Antibody Fv design against a Gimesia DUF2283 domain-containing protein

Target, the DUF2283 domain-containing protein from Gimesia: MTNKKFHLQQHPGAAYLKLPDYPEKLAPGEIAIAKSVDIHSLIEDYDGPRLCLDFDQAGRPIGIEIVYSGDEYD

Starting Fv, numbered sequentially along each chain: VH: QVQLVESGGGVVQPGRSLRLSCAASGFTFSSYDMHWIRQSPGKGLEWVAIITYDGDEKYYADSVKGRFTISRDNSKNTLYLQMNSLRAEDTAVYYCAKDLYNDEHYAFVFDVWGQGTTVTVSS VL: DIQMTQSPSTLSTSVGDRVTITCRASQSVVKFLAWYQQKPGKAPKLLIYKTFMLQSGVPSRFSGSGSGTEFTLTISSLQPDDFATYYCQQYYSYATFGQGTKLEIK

Structure prediction before any mutation:
Amino acid sequence: MTNKKFHLQQHPGAAYLKLPDYPEKLAPGEIAIAKSVDIHSLIEDYDGPRLCLDFDQAGRPIGIEIVYSGDEYD
Amino acid sequence: QVQLVESGGGVVQPGRSLRLSCAASGFTFSSYDMHWIRQSPGKGLEWVAIITYDGDEKYYADSVKGRFTISRDNSKNTLYLQMNSLRAEDTAVYYCAKDLYNDEHYAFVFDVWGQGTTVTVSS
Amino acid sequence: DIQMTQSPSTLSTSVGDRVTITCRASQSVVKFLAWYQQKPGKAPKLLIYKTFMLQSGVPSRFSGSGSGTEFTLTISSLQPDDFATYYCQQYYSYATFGQGTKLEIK
């Protein structure tokens, strides 16, 4: 089993969870994400952080973006 | 205080060369990919080049490939742009810029820019 | 090459107005869209990245939305400091900028 690790990148107010299918190396200007879905919008009365699920060209889920914003969301 | 300060701009004739410098301070320069971006009345804002944090990889806009060379000296916290075979369409204000984070999700998001240095190429 | 087109090119407006600026991409940039503010004689200043994420120090009256090929920057109640030129920029494939939208006093 290779490349089957989770990797969390954190920045002020946001985090990105790389799922095991996320590519290990990308050149500058190369984006693996072909589609994003706002998971938080699928849940009625959701009151947590903004959640986005990212997919590659093949439709595999490769990452989850988590955003905490206290100032403005709408 | 994160700061970028460009220098080396001037007025030159077509076909000549200039070397721009960008002095960086207030952050760990060697951890970030760096860019040159230019702005002209005719073309607006145009990305020019990137060099990776370690200097190993360099990429250029098609309009400058083969004429411009980006480089960096991490021991001096300095970014450079060598501009050869200058043309009238290279006339612009040149900015150096820093990526927001050293992380591919934020590559080409420019959170800090220098004040700019003006290059004028005319006969 | 991904072309970015802004509308309107110039917008005359008054303090307190709600302002909306549109940016369109020639192909999908997913969510990889940033907005910058530029005042005369100054470098651009980052306002928003990843479509909606507010850069540190940017007032909450600024917001962004959109996905794919169409994006908007909104200023909920315009302040005197907001008269400037605004640029969108895709970063899905390298970087290309819109032509700018100049926000002027009516």
């Amino acid at each position: 089993m290779t490349n089957k690790k989770f990797h969390l990148q954190q920045h002020p107010g946001a985090a990105y969870l790389k799922l095991p299918d996320y590519p290990e190396k990308l050149a500058p200007g190369e984006i693996a994400i072909a589609k994003s879905v706002d998971i938080h919008s699928l849940i009625e009365d959701y009151d947590g952080p903004r959640l986005c699920l990212d997919f590659d060209q093949a439709g595999r889920p490769i990452g989850i973006e988590i955003v905490y914003s206290g100032d403005e969301y709408d | 205080q994160v700061q970028l300060v460009e220098s080396g701009g001037g007025v030159v004739q077509p076909g000549r060369s200039l070397r721009l410098s960008c002095a960086a301070s207030g952050f760990t320069f060697s951890s970030y990919d760096m860019h040159w971006i230019r702005q002209s009345p005719g073309k607006g804002l145009e990305w020019v080049a990137i060099i990776t944090y370690d200097g190993d990889e360099k990429y250029y806009a098609d309009s400058v490939k083969g004429r411009f060379t980006i480089s960096r000296d991490n021991s001096k916290n300095t970014l450079y742009l060598q501009m050869n075979s200058l043309r009238a369409e290279d006339t612009a204000v040149y900015y150096c810029a820093k990526d927001l984070y050293n992380d591919e999700h934020y590559a080409f998001v420019f959170d800090v820019w220098g004040q700019g240095t003006t290059v004028t190429v005319s006969s | 090459d991904i072309q970015m087109t802004q509308s309107p090119s110039t917008l005359s407006t008054s303090v307190g107005d709600r302002v909306t600026i549109t940016c369109r991409a020639s192909q999908s940039v997913v969510k990889f869209l940033a907005w910058y503010q530029q005042k005369p004689g100054k470098a651009p200043k980052l306002l928003i990245y990843k479509t909606f994420m507010l850069q540190s120090g940017v007032p909450s009256r600024f917001s962004g939305s959109g996905s794919g090929t169409e994006f908007t920057l909104t200023i909920s109640s315009l302040q005197p400091d907001d008269f400037a030129t605004y640029y969108c920029q895709q970063y899905y494939s390298y970087a290309t900028f819109g032509q700018g939208t100049k926000l002027e006093i009516k």

None of these binders was made or tested; all structures and binding effects are predictions.

The heavy-chain Asp33Glu and light-chain Lys31His/Met53Tyr variant was predicted to greatly underperform the starting design, which served as the reference until bettered. Light-chain Lys31 had formed salt bridges with target Asp54 and Glu65; the shorter, mostly neutral histidine made neither, a likely cost. Light-chain Tyr53 added target Ala14 to its Val67 contact, but the pose shifted.

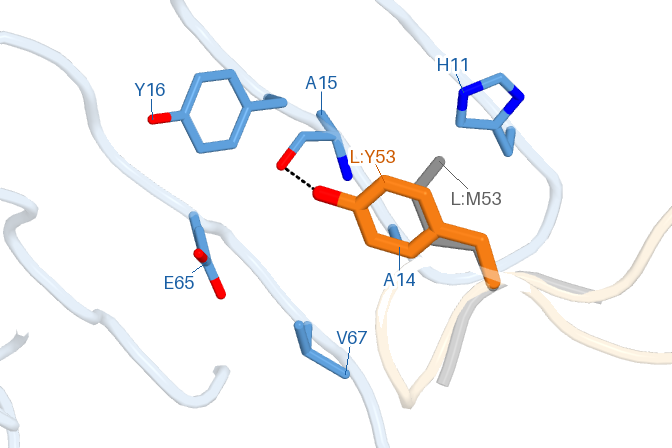
Light-chain Met53Tyr near target Ala14 and Val67, with the old binder laid onto the new pose, the old side chain gray, the new orange and the target blue. Only one of the repeated predictions is pictured each time, with dashes for its possible hydrogen bonds; the text counts only contacts that most of the models share.

With heavy-chain Thr52Trp/Tyr101Gln and light-chain Phe32Met, the complex was expected to form less readily. Heavy-chain Gln101 lost the tyrosine's packing against target His11 and Pro12, and light-chain Met32 kept target Ile33 but not Ile31, suggesting that both rings had supplied useful surface. Heavy-chain Trp52 reached target Lys25 in an altered pose.

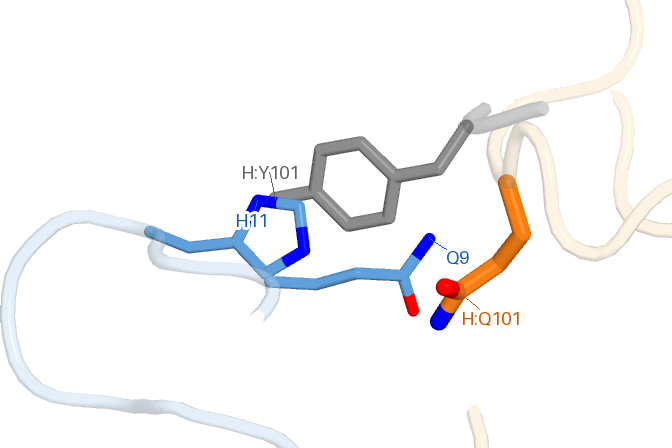
Heavy-chain Tyr101Gln near target Gln9 and His11, with the old binder laid onto the new pose.

Predicted binding after heavy-chain Thr52Val/Asp103His and light-chain Phe32Leu was far worse than that of the reference. Heavy-chain Asp103 had hydrogen-bonded to target His11, whereas histidine found no lasting partner. Light-chain Leu32, like methionine, lost target Ile31. Heavy-chain Val52 settled against target Pro28, but the binder moved and heavy-chain Glu104 lost its salt bridge to target Lys18.

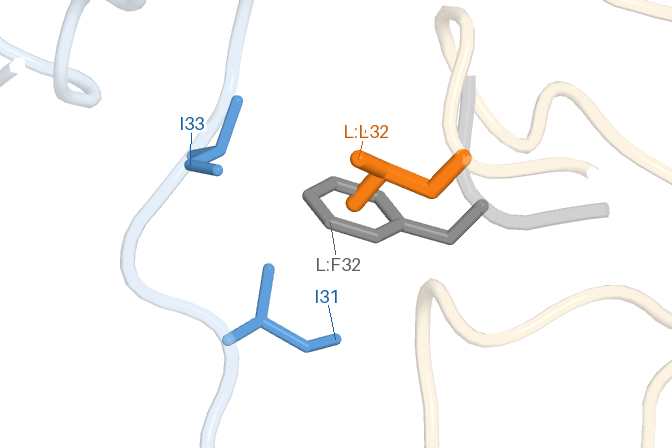
Light-chain Phe32Leu beside target Ile31 and Ile33.

For heavy-chain Glu57Asp and light-chain Phe52Asp/Tyr92Ile, the computed call was no real difference, and the reference stood. Light-chain Asp52 traded packing against target Arg50 and Val67 for a salt bridge to Arg50, though near the like-charged target Asp38. Light-chain Ile92 kept target Ile31 but lost the hydrogen bond to the Ile33 backbone. The pose shifted, rearranging contacts around target His11, and gains and losses may have cancelled.

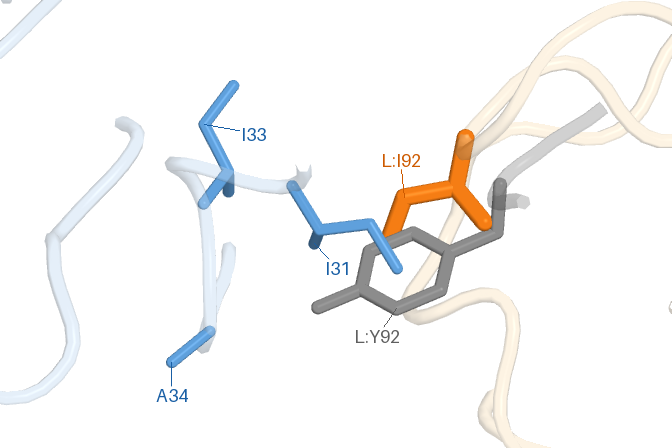
Light-chain Tyr92Ile beside target Ile31, Ile33 and Ala34.

The light-chain Lys31Ile/Phe52Trp/Tyr94Val variant fell far short of the reference in predicted binding. It could not be placed reliably on the target, so its contacts were unknown. Isoleucine cannot replace the lysine's salt bridges, which was one plausible cause.

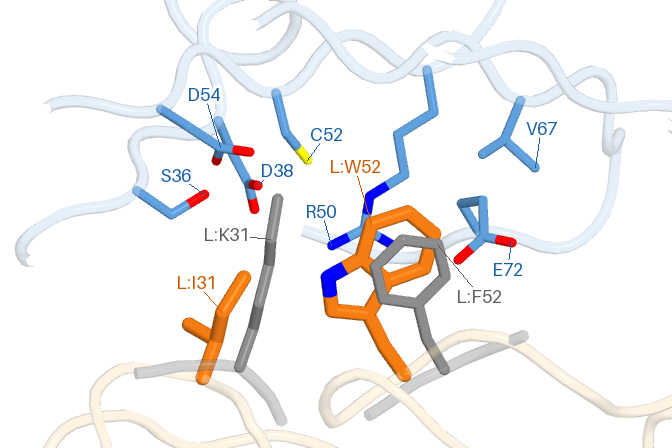
Light-chain Phe52Trp/Lys31Ile with target Arg50, Asp54 and Val67.

With light-chain Lys31Arg/Tyr92Gln/Ser93Asn, the complex was predicted to form more readily, and this variant became the reference. Light-chain Arg31 kept both salt bridges, hydrogen-bonded to target Ser36 and lay against target Cys52 and Glu65; its broad guanidinium group probably suited this acidic patch. Light-chain Gln92 gave up packing against target Ile31 but still bonded to the Ile33 backbone, while light-chain Asn93, like serine, only grazed target Gly29. No swap was tested alone, so the credit was shared.

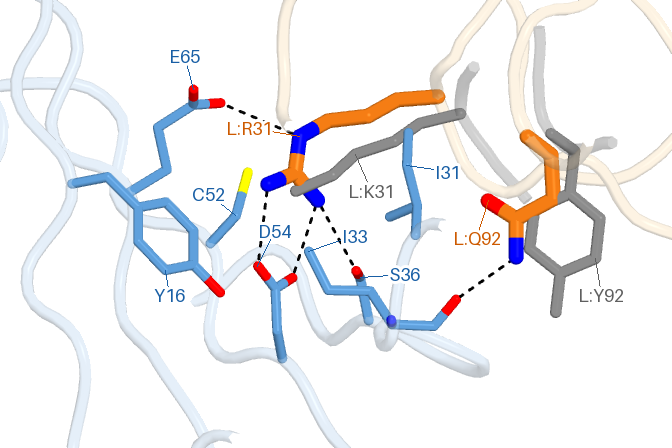
Light-chain Lys31Arg/Tyr92Gln with target Ile33, Ser36, Asp54 and Glu65.

Modelled binding after heavy-chain Asp33Ile/Tyr101Arg and light-chain Asn93Leu was far worse than that of the new reference. No dependable pose emerged. Of the replaced residues, only heavy-chain Tyr101 had made substantial contact, and a flexible cation may have been a poor substitute for its ring against target His11 and Pro12.

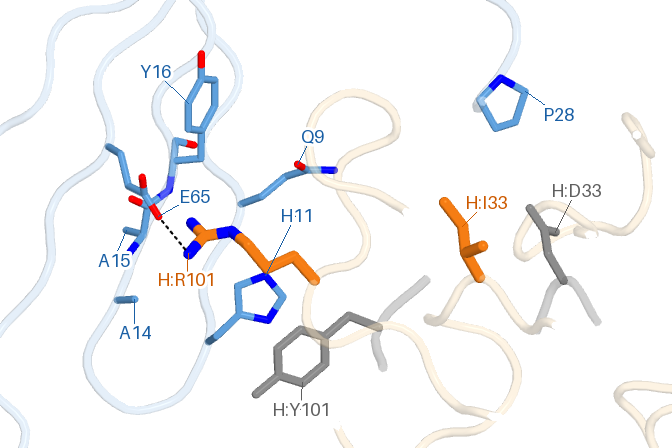
Heavy-chain Tyr101Arg/Asp33Ile with target Gln9, His11 and Pro28.

For heavy-chain Tyr106Asn/Phe108Tyr and light-chain Tyr91Leu, the prediction was worse binding. Heavy-chain Tyr106 had rested against target His11, which the smaller asparagine hardly reached, and heavy-chain His105 lost its hydrogen bond to target Tyr22. These looked the likelier costs, since heavy-chain Tyr108 still covered target Pro28 and Gly29, and light-chain residue 91 remained marginal.

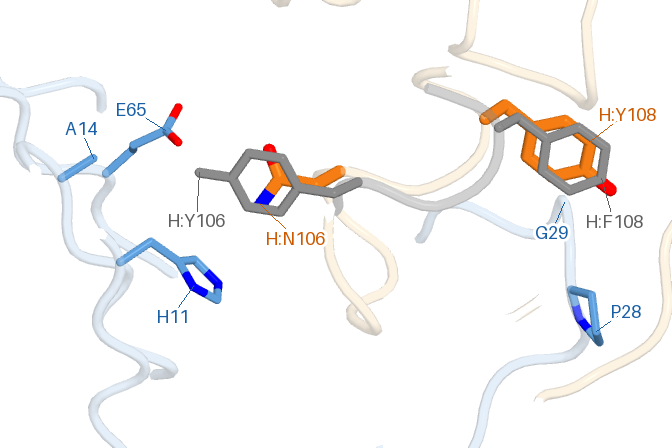
Heavy-chain Phe108Tyr/Tyr106Asn with target His11, Pro28 and Gly29.

The heavy-chain Thr52Leu/Tyr106His and light-chain Val30His variant was predicted to trail the reference by a wide margin. It again removed the tyrosine lying against target His11, while the other two positions had only skimmed the target. Its placement was too uncertain for contacts to explain the result.

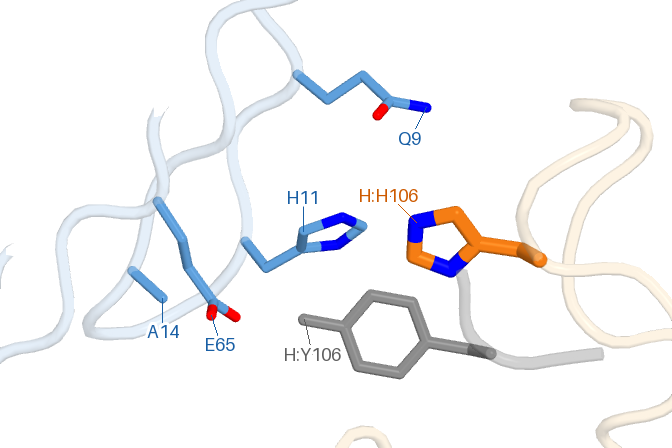
Heavy-chain Tyr106His with target Gln9, His11 and Ala14.

With heavy-chain Thr52Leu/Asp103Tyr and light-chain Gln92Tyr, the complex was expected to form far less readily. In the reference, heavy-chain Asp103 hydrogen-bonded to both target Gln9 and His11. The bulky tyrosine made neither bond, and in a shifted pose its loop neighbours lost contacts with target His11, Pro12 and Tyr22. Packing gained by heavy-chain Leu52 on target Pro28 and light-chain Tyr92 on target Ile31 apparently could not compensate.

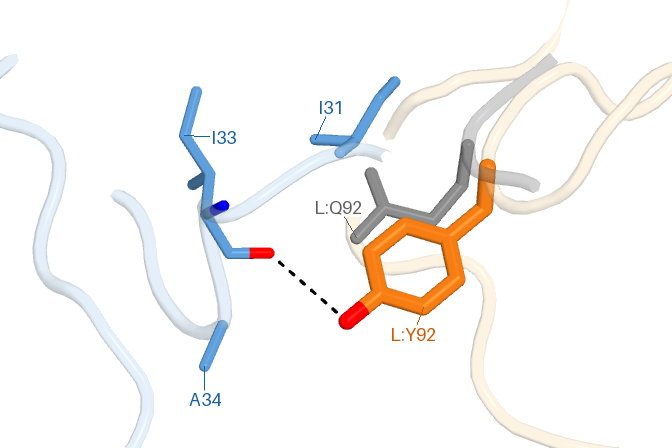
Light-chain Gln92Tyr beside target Ile31, Ile33 and Ala34.

Computed binding after heavy-chain Asp103His/Glu104Thr and light-chain Tyr94Arg was much poorer than that of the reference. The two acids had made polar contacts with target Gln9, His11, Lys18 and Tyr22; their replacements merely brushed Gln9. Light-chain Arg94 lost the tyrosine's packing and backbone hydrogen bond with target Gly29. The pose moved, probably because both chains lost anchors.

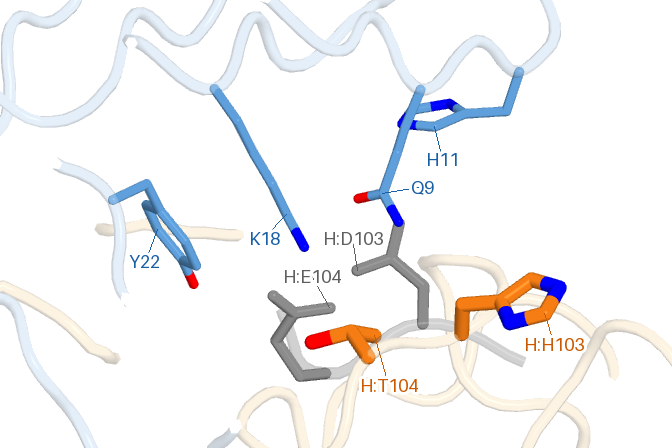
Heavy-chain Glu104Thr/Asp103His with target Gln9, His11, Lys18 and Tyr22.

For heavy-chain Thr52Trp/Asp99Leu/Ala107Tyr, the computed call was better binding, and all three swaps were carried into the reference. Heavy-chain Trp52 and Tyr107 both pressed against target Pro28, which threonine and alanine had scarcely reached. Aromatic faces pair well with proline rings, a plausible source of the gain, although the same tryptophan had met target Lys25 in an earlier, poorer variant. Heavy-chain residue 99 had no stable target contact before or after, leaving its role unexplained.

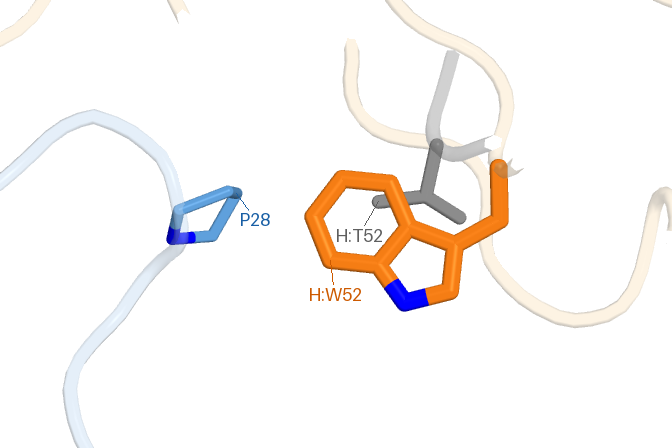
Heavy-chain Thr52Trp beside target Pro28.

The heavy-chain Glu104Tyr/Tyr107Asn and light-chain Tyr94Leu variant underperformed this reference in predicted binding. Heavy-chain Tyr104 exchanged the bonds to target Lys18 and Tyr22 for packing against Leu26 and Ala32 and a hydrogen bond to the Ala32 backbone. Heavy-chain Asn107 let go of target Pro28. Light-chain Leu94 reached that proline but lost the backbone bond to target Gly29. The new contacts seemed worth less than the old.

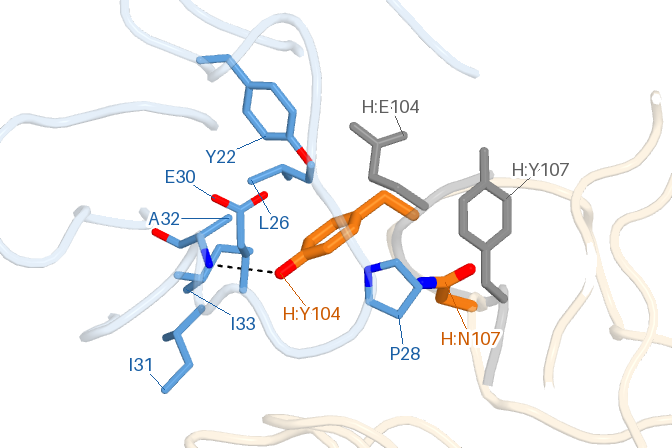
Heavy-chain Glu104Tyr/Tyr107Asn with target Tyr22, Leu26, Pro28 and Ala32.

With heavy-chain Asp103Leu/Tyr106Ala and light-chain Tyr91Ser, the complex was predicted to form much less readily. Leucine could not reproduce the aspartate's hydrogen bonds, and alanine lost target His11. Light-chain Tyr91 had by then come to rest on target Ile31, which serine did not reach. Together these losses probably displaced the binder, and heavy-chain Trp52 also left target Pro28.

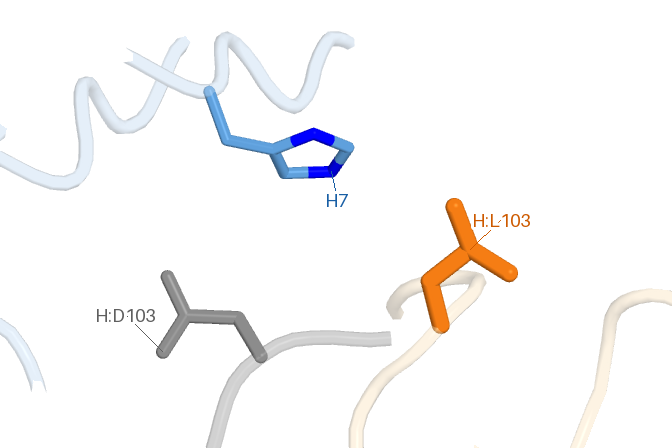
Heavy-chain Asp103Leu near target His7, with the old binder laid onto the new pose.

Expected binding after heavy-chain His105Phe and light-chain Phe52Ser/Gln92Tyr was far below that of the reference. Heavy-chain Phe105 kept the packing against target Tyr16, Tyr22 and Ile33 but could not hydrogen-bond to Tyr22. Light-chain Ser52 lost the packing against target Arg50 and Val67 without the salt bridge that aspartate had offered. Light-chain Tyr92 gained packing but lacked glutamine's hydrogen bonds to the target Ile31 backbone. Any of these losses could have contributed.

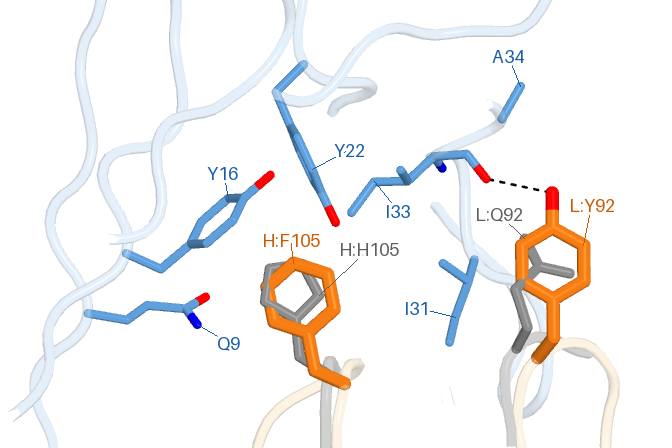
Heavy-chain His105Phe and light-chain Gln92Tyr with target Tyr16, Tyr22, Ile31 and Ile33.

The best design overall combined heavy-chain Thr52Trp/Asp99Leu/Ala107Tyr with light-chain Lys31Arg/Tyr92Gln/Ser93Asn. Its interface was modelled with confidence, and it was predicted to bind far better than the start.

Final Fv: VH: QVQLVESGGGVVQPGRSLRLSCAASGFTFSSYDMHWIRQSPGKGLEWVAIIWYDGDEKYYADSVKGRFTISRDNSKNTLYLQMNSLRAEDTAVYYCAKLLYNDEHYYFVFDVWGQGTTVTVSS VL: DIQMTQSPSTLSTSVGDRVTITCRASQSVVRFLAWYQQKPGKAPKLLIYKTFMLQSGVPSRFSGSGSGTEFTLTISSLQPDDFATYYCQQYQNYATFGQGTKLEIK

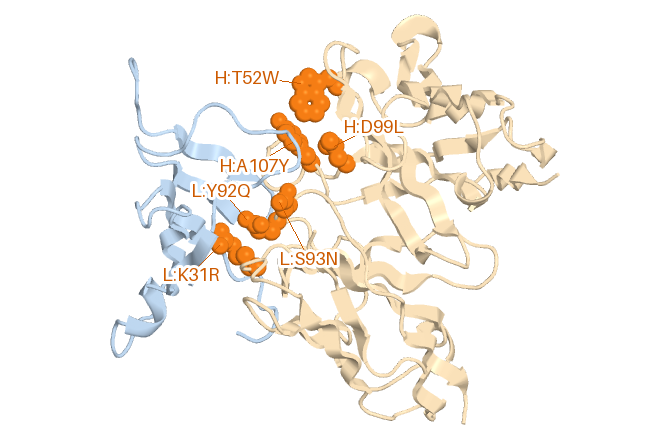
The whole final complex, with the target pale blue, the binder pale orange and side chains that differ from the start as orange spheres.

Although grouped swaps left each position's role an inference, the predictions favored aromatic cover for target Pro28, from heavy-chain Trp52, Tyr59, Tyr107 and Phe108, and for target His11, from heavy-chain Tyr101 and Tyr106. They also favored a polar stretch of heavy-chain Asp103, Glu104 and His105, bonding to target Gln9, His11, Lys18 and Tyr22. On the light chain, they favored a long cation at 31 facing target Asp54 and Glu65, phenylalanine at 32 over target Ile31 and Ile33, glutamine at 92 for the backbone of those isoleucines, and tyrosine at 94 against target Gly29.

The swaps to avoid were those found only in variants with poorer predicted binding: removing the charge at light-chain 31 or heavy-chain 103 or 104, replacing heavy-chain Tyr101 or Tyr106, and taking the ring from light-chain 32, 91 or 94.